Design review of a minibinder against a DUF4864 domain-containing protein from Rhodobacterales

Target sequence: MRLAWTAALVFWAGSAIAQDTAPGAGIRAVIGNQITALQADDFPMAFSYAAPGIKRLFGTPEQFGAMVRQGYPMVYRPADIRWLPLRETGGMMVQRVMIRDAEGRVHFLDYEMSPSDEGWQINAVRLLPPQGAGA

Starting binder, 86 residues: QWEEGKGVYLLRLLYRKPDGTEGEAMLAVDINEEDDVEVKVDLEDEVDEEALEEILEKARERLKEDGVSEKVREKVVKKLREKITQ

Backbone model:
Amino acid sequence: MRLAWTAALVFWAGSAIAQDTAPGAGIRAVIGNQITALQADDFPMAFSYAAPGIKRLFGTPEQFGAMVRQGYPMVYRPADIRWLPLRETGGMMVQRVMIRDAEGRVHFLDYEMSPSDEGWQINAVRLLPPQGAGA
Amino acid sequence: QWEEGKGVYLLRLLYRKPDGTEGEAMLAVDINEEDDVEVKVDLEDEVDEEALEEILEKARERLKEDGVSEKVREKVVKKLREKITQ
Repeated sequence: MRLAWTAALVFWAGSAIAQDTAPGAGIRAVIGNQITALQADDFPMAFSYAAPGIKRLFGTPEQFGAMVRQGYPMVYRPADIRWLPLRETGGMMVQRVMIRDAEGRVHFLDYEMSPSDEGWQINAVRLLPPQGAGA
Repeated sequence: QWEEGKGVYLLRLLYRKPDGTEGEAMLAVDINEEDDVEVKVDLEDEVDEEALEEILEKARERLKEDGVSEKVREKVVKKLREKITQ
């Protein structure tokens, strides 16, 4: 079955002139809702925002939740979240997020987002190396 | 404290299938120590040698971009090859 990524028509060259506020708001809502679900230990809800590839990779909400707790503790229990610029790369929307963890450490993450008939989905989350963090 | 290269890495890698269509490989790489690496992989289809080498090279490059050392990258690639070809 071919998913028609021609829904990228939403970002046909004209989007470079217009603001990206509508796509950005939906993307931030999905990410925020997933983090809220994680804070509530509602792993089925958190898992529901993941794209099919992540769902297949982990299989169950419980295994997904275990991965998040182990590999992304700053996402599991954030102290502060700030949205950085949204950008398009390789036909995918990337939302950079700054998260302060419970210990006060700052992390930068890229959320790779794709549209679907059911809304925006999280394809991958990439924890960025500390920039200039020779400290 | 940042610990060099440790953590969970989620990679979505696209590759070209023999029929010219696009395939997707999803990887979760858990690096606990230099010698303690776990790999999960999900493939849409079986892959031929060309697709396998493309996936391995893309994984190597993405891990390099993320600050994973060459020594650990090669262990991940070796495990990934084993998982895909078993």

The binder's first two strands lie against a largely hydrophobic patch formed by the target's Ile54, Leu57, Phe58, Met67 and Tyr72. Around it, the binder's third strand meets the target's Arg56, and its first helix meets the target's Glu112 and Arg126. All structures and outcomes here are computed predictions, not measurements. Changes are always to the binder, and each mutant is built from and compared with the best design so far.

1. L10I+E65D+D66S is a poorer predicted binder than the start. On the first strand, Ile10 trades the target's Tyr72 for Ile54 while keeping Phe58 and Met67. On the helix, both salt bridges to the target's Arg126 disappear, and Ser66 instead hydrogen-bonds to the target's Leu127 backbone. The lost charge pairing may outweigh that new bond.

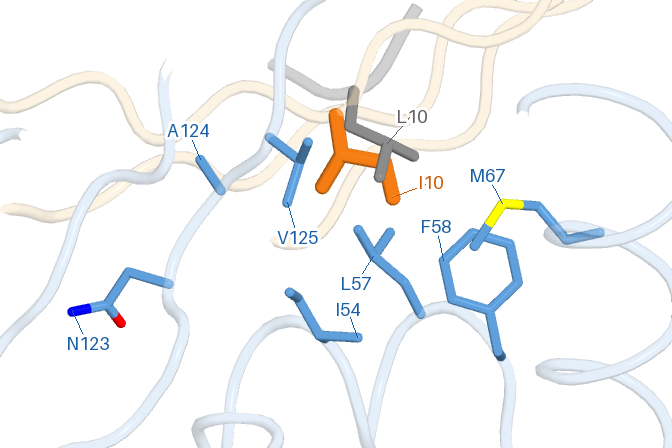
L10I, with the old side chain gray, the new one orange and target residues, including Ile54, Phe58 and Met67, blue. Here and below, any dashes link polar atoms that lie close in one sampled model; only those that persist from model to model count as bonds in the text.

2. Q1D+W2D+A28F gives a predicted loss. The first two positions have no steady target contact before or after. On the second strand, Phe28 keeps the target's Phe58 but swaps Leu57 for Met67. The binder's Val8 and Leu10 both lose Met67, and Leu10 shifts from the target's Tyr72 to Ile54, suggesting that the ring crowds its neighbors.

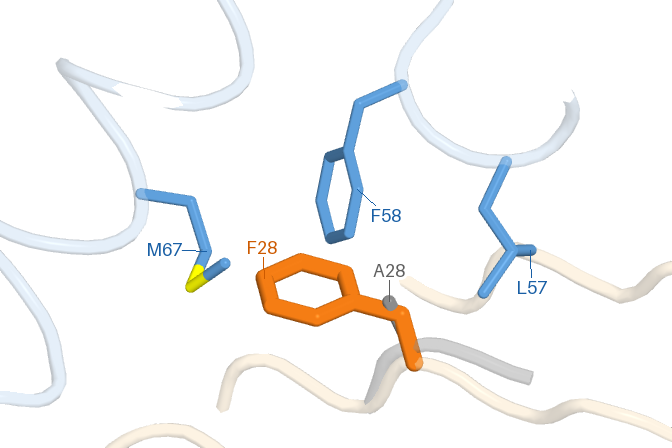
A28F beside the target's Leu57, Phe58 and Met67.

3. V8N+L10D+L27V brings a large predicted loss, and the model cannot place the binder reliably. Val8 and Leu10 had together covered the target's Phe58, Met67, Gly71 and Tyr72, while Leu27 only grazed its Leu57. Burying an amide and a charge against that surface is probably costly.

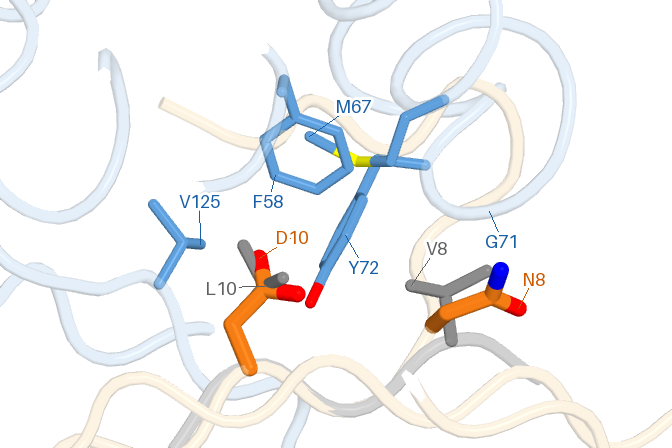
L10D and V8N laid onto the earlier pose, near the target's Phe58, Met67 and Tyr72.

4. E24Y+D42E+R62K is a much poorer predicted binder, with no dependable pose. Asp42 and Arg62 had formed salt bridges with the target's Arg56 and Glu112, respectively, and Glu24 had skimmed its Gly53. Both bridging positions keep their charge, so side-chain shape or the new tyrosine may be responsible.

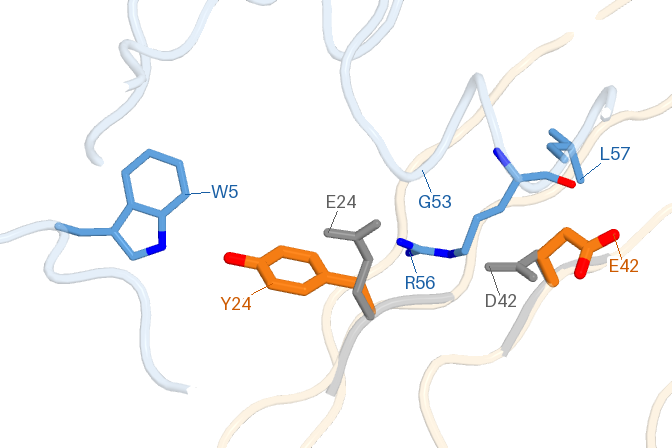
D42E and E24Y laid onto the earlier pose, near the target's Gly53, Arg56 and Leu57.

5. K6Y+D30W+D66E yields a predicted gain and becomes the best design so far. Like the aspartate it replaces on the second strand, Trp30 hydrogen-bonds to the target's Gln70, but it also rests against Phe58 and Met67. That added hydrophobic cover is the likeliest reason, though it is not tested alone. Tyr6 makes no steady contact, and Glu66 keeps the salt bridge to the target's Arg126 while Glu65 loses its own.

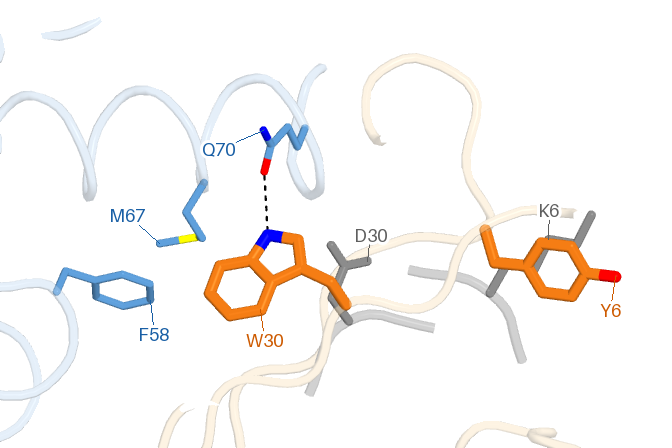
D30W and K6Y with the target's Phe58, Met67 and Gln70.

6. K40D+D42S+R62K causes a large predicted loss and leaves the binding pose uncertain. On the third strand, Lys40 and Asp42 had both lain against the target's Leu57, with Asp42 also pairing with Arg56. The shorter replacements may cover this edge poorly. Arg62 had merely sat near the target's like-charged Arg126.

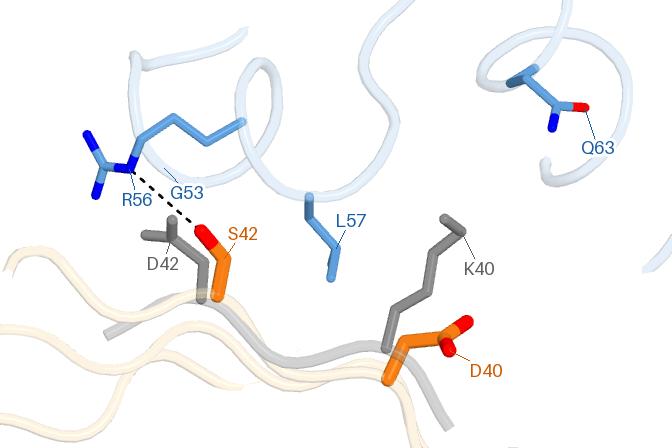
D42S and K40D near the target's Arg56 and Leu57.

7. G5H+G7E is a better predicted binder, and both changes are carried forward. Neither position holds a steady target contact before or after, so contacts do not explain the gain. Replacing two flexible glycines might steady the loop and the start of the first strand.

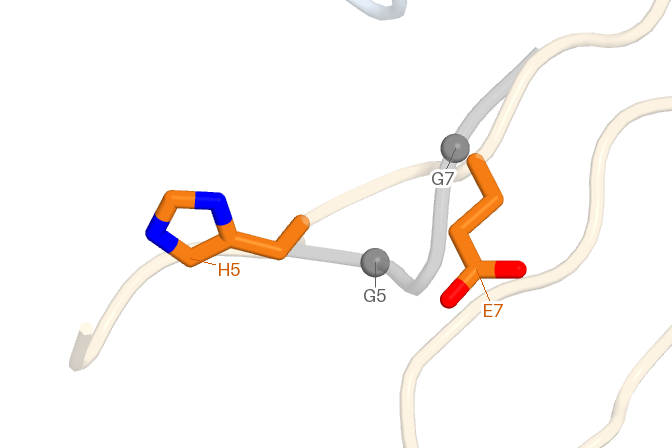
G5H and G7E, with no target residue close enough to be drawn.

8. L10M+R12K+D42Y produces a large predicted loss. Met10 keeps the target's Tyr72 and reaches Val125 but leaves Phe58 and Met67. Lys12 lacks the salt bridge that Arg12 makes with the target's Glu112 in the best design so far, and Tyr42 cannot form one with Arg56. The binder also loses Val8's backbone hydrogen bond and Met26's contact with the target's Ile54.

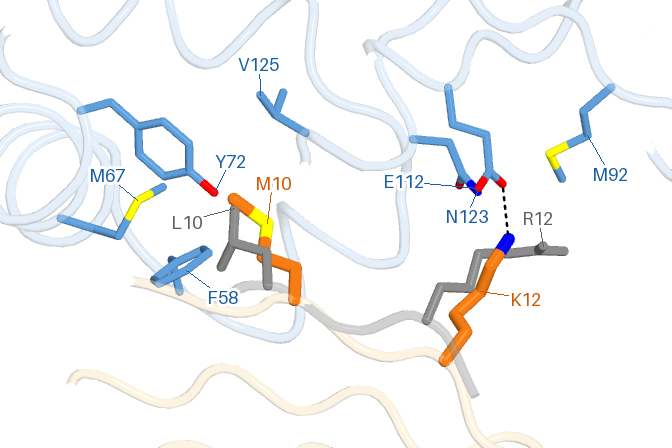
L10M and R12K among the target's Phe58, Met67, Tyr72, Glu112 and Val125.

9. Y6E+L27E+E66Q is a far poorer predicted binder. Tyr6, in the loop, has by now settled against the target's Gln70, which Glu6 only brushes. Gln66 still touches the target's Arg126 but has no charge to pair with it, and the binder's Arg12 loses its salt bridge too. Glu27, like the leucine, hardly meets the target.

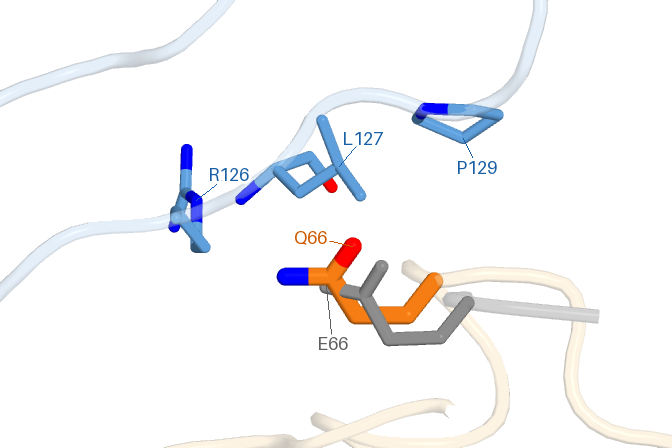
E66Q near the target's Arg126, Leu127 and Pro129.

10. With V41L+D42M+E65N, the predicted loss is large. Positions 41 and 65 have little target contact in either form. Met42 still lies against the target's Arg56 and Leu57 but offers the arginine no good polar partner, which may matter. Elsewhere, Met26 gains the target's Leu57, Leu10 loses its Tyr72, and Arg12 loses its Glu112.

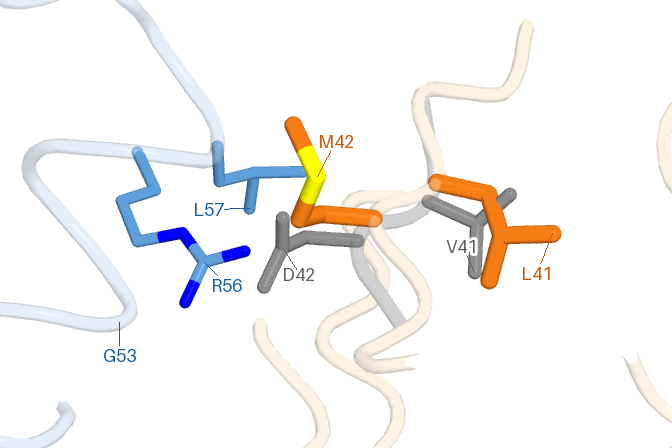
D42M and V41L beside the target's Gly53, Arg56 and Leu57.

11. L27A+A28P+E66L is a much poorer predicted binder and has no reliable placement. Ala28 had touched the target's Phe58, and proline there removes a backbone hydrogen-bond donor, probably distorting the second strand. Leu66 also cannot replace the glutamate's salt bridge to the target's Arg126.

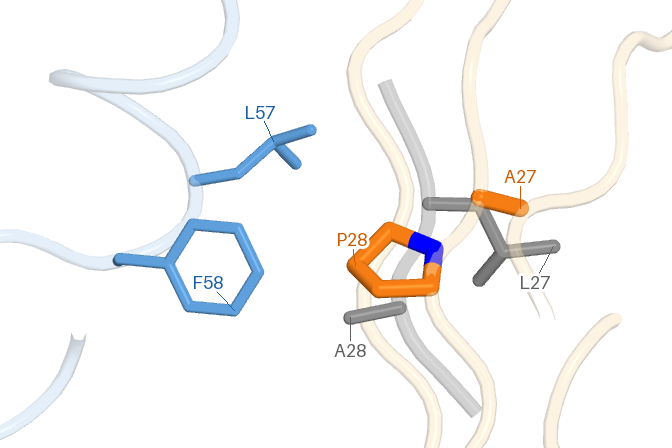
A28P and L27A near the target's Leu57 and Phe58.

12. L10N+A28L leads to a large predicted loss, with the pose unresolved. Both original residues lie against the target's Phe58. Asparagine puts a polar group on the hydrophobic patch, and leucine may be too bulky for the alanine's space.

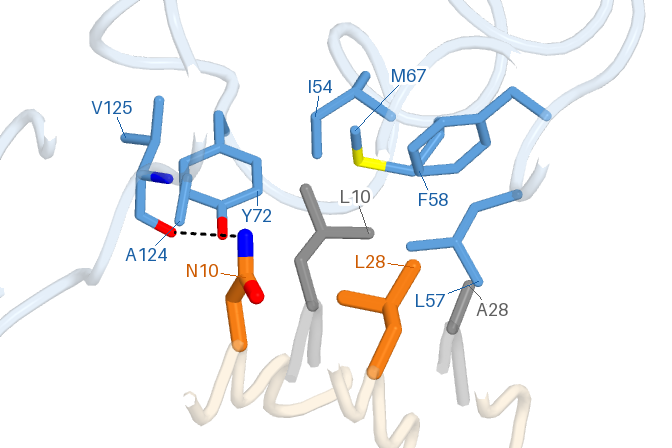
L10N and A28L near the target's Leu57, Phe58, Met67 and Tyr72.

13. Y6N+R12I+D42N comes out a far poorer predicted binder, without a trustworthy pose. The changes remove the ring that met the target's Gln70 and the charges that paired with its Glu112 and Arg56. Their separate effects cannot be read from this mutant.

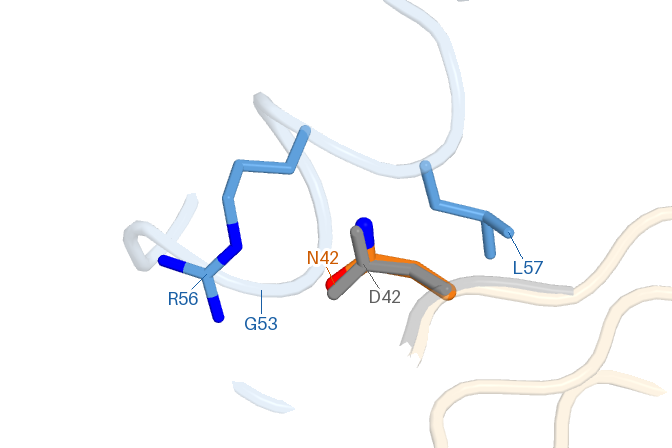
D42N laid onto the earlier pose, beside the target's Gly53, Arg56 and Leu57.

14. V8P+A28T results in a large predicted loss, and no clear pose emerges. Val8 had made a backbone hydrogen bond to the target's Tyr72, and proline probably disrupts that strand geometry. Threonine adds a branched, polar side chain where Ala28 met the target's Phe58.

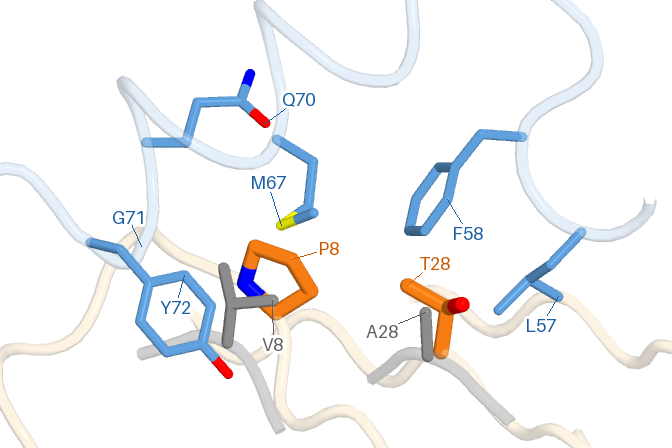
V8P and A28T laid onto the earlier pose, near the target's Phe58, Met67, Gly71 and Tyr72.

15. L10M+D42Y is a much poorer predicted binder, so the loss in mutant 8 does not require R12K. This time Met10 keeps all of leucine's partners and adds the target's Val125. Tyr42 still lies against the target's Arg56 and Leu57, without the salt bridge. The contacts explain the size of the loss poorly, though methionine's flexibility or tyrosine's bulk could contribute.

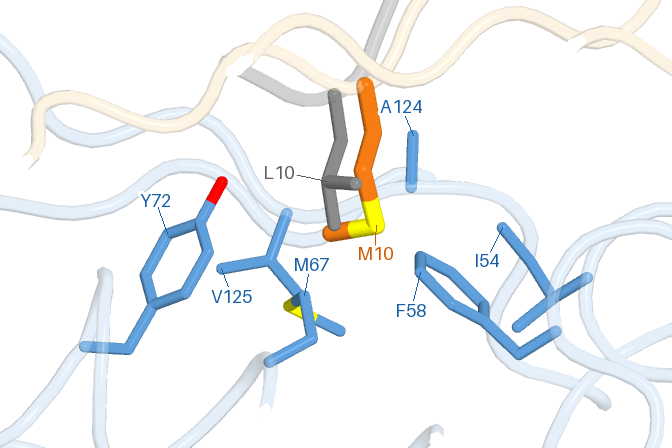
L10M among the target's Phe58, Met67, Tyr72 and Val125.

16. For V8L+L10T+K71S, the model gives a large predicted loss and no settled pose. The binder's Lys71, on its second helix, had no steady target contact. The first-strand changes are likelier causes: leucine may overfill Val8's place by the target's Gly71, and threonine offers its Phe58 and Met67 less hydrophobic surface.

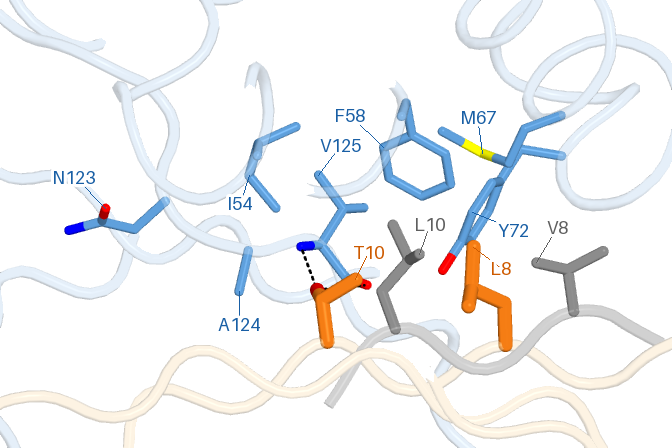
V8L and L10T near the target's Phe58, Met67 and Tyr72.

17. R12Q+A28Y makes a far poorer predicted binder that cannot be positioned with confidence. Glutamine removes the charge paired with the target's Glu112. Tyrosine, like the earlier phenylalanine, probably needs more room beside the target's Phe58 than position 28 offers.

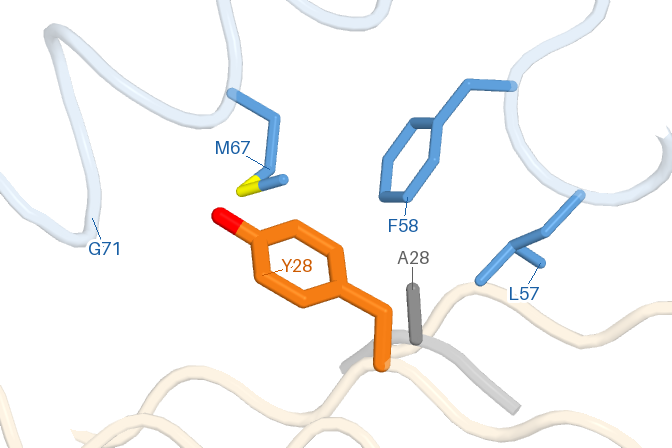
A28Y near the target's Leu57, Phe58 and Met67.

18. Y6A+L10E shows a large predicted loss, with no credible pose. Alanine removes the ring that met the target's Gln70. Glutamate puts a charge where Leu10 sat among the target's Phe58, Met67 and Tyr72, probably with the same burial cost as aspartate.

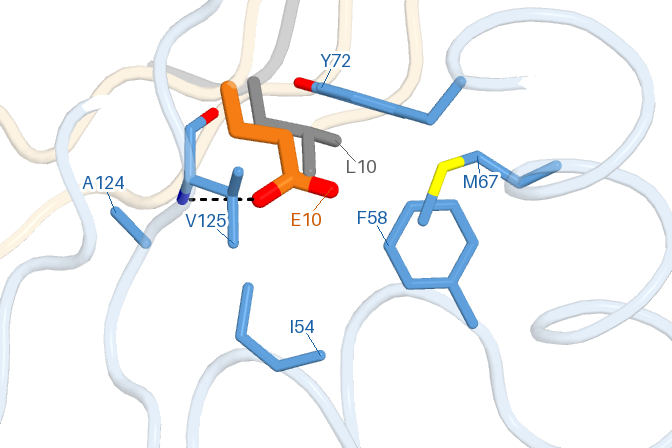
L10E among the target's Phe58, Met67 and Tyr72.

19. L10I+D42N+E66D delivers a predicted gain and is kept. Ile10 holds the target's Phe58, Met67 and Tyr72, and Met26 gains its Leu57. Asn42 replaces the salt bridge to the target's Arg56 with a hydrogen bond, while Asp66 stays paired with its Arg126. Charge at position 42 is thus dispensable here. L10I and D42N each appeared in a poorer mutant, so those losses may reflect the accompanying changes or, for L10I, the earlier background.

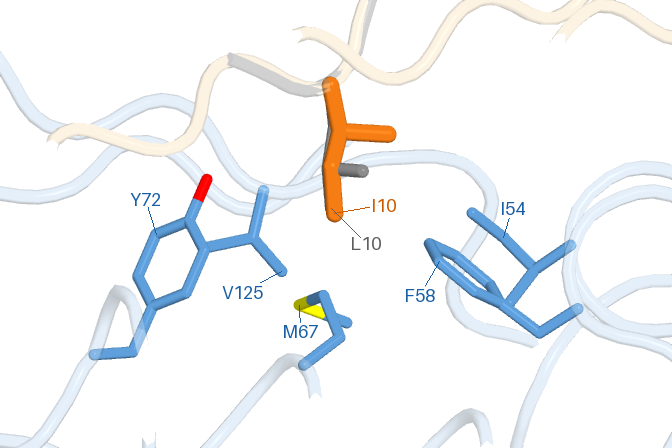
L10I among the target's Ile54, Phe58, Met67 and Tyr72.

Mutant 19 is the best design overall, a far better predicted binder than the start, with a confidently modelled interface. It carries G5H+K6Y+G7E+L10I+D30W+D42N, and position 66 is back to aspartate.

Final binder: QWEEHYEVYILRLLYRKPDGTEGEAMLAVWINEEDDVEVKVNLEDEVDEEALEEILEKARERLKEDGVSEKVREKVVKKLREKITQ

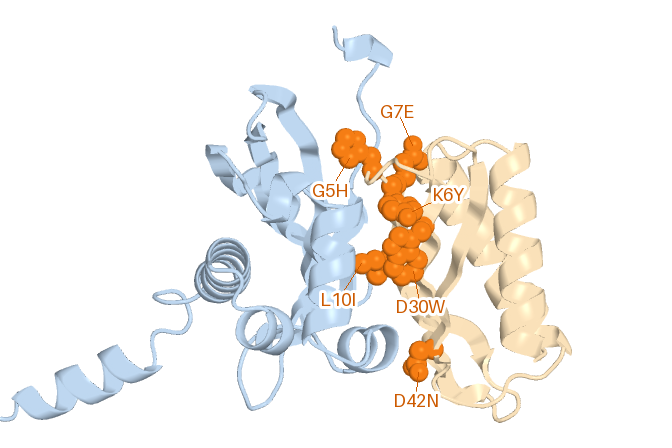
The final complex, with the target pale blue, the binder pale orange and side chains that differ from the start as orange spheres.

The predictions favor close hydrophobic cover of the target's Phe58, Met67 and Tyr72. On the binder, that means valine at 8 with its backbone hydrogen bond intact, isoleucine or leucine at 10, a small alanine at 28, and tryptophan at 30, which also hydrogen-bonds to the target's Gln70. The binder's Met26 extends the cover to the target's Gly53, Ile54 and Leu57.

At the rim, they favor a short hydrogen-bonding side chain, asparagine or aspartate, at 42 facing the target's Arg56, which also pairs with the binder's Glu24 in the final model. An acid at 66 suits the target's Arg126. Tyr6 and Arg12 are worth retaining, since every mutant that replaces them is a poorer predicted binder.

The predictions disfavor polar or charged residues at 10, proline in the contacting strands, larger side chains at 28, long ones at 42 and a neutral residue at 66. Every mutant combines changes, so these preferences are inferred from patterns and none is established for a single position alone.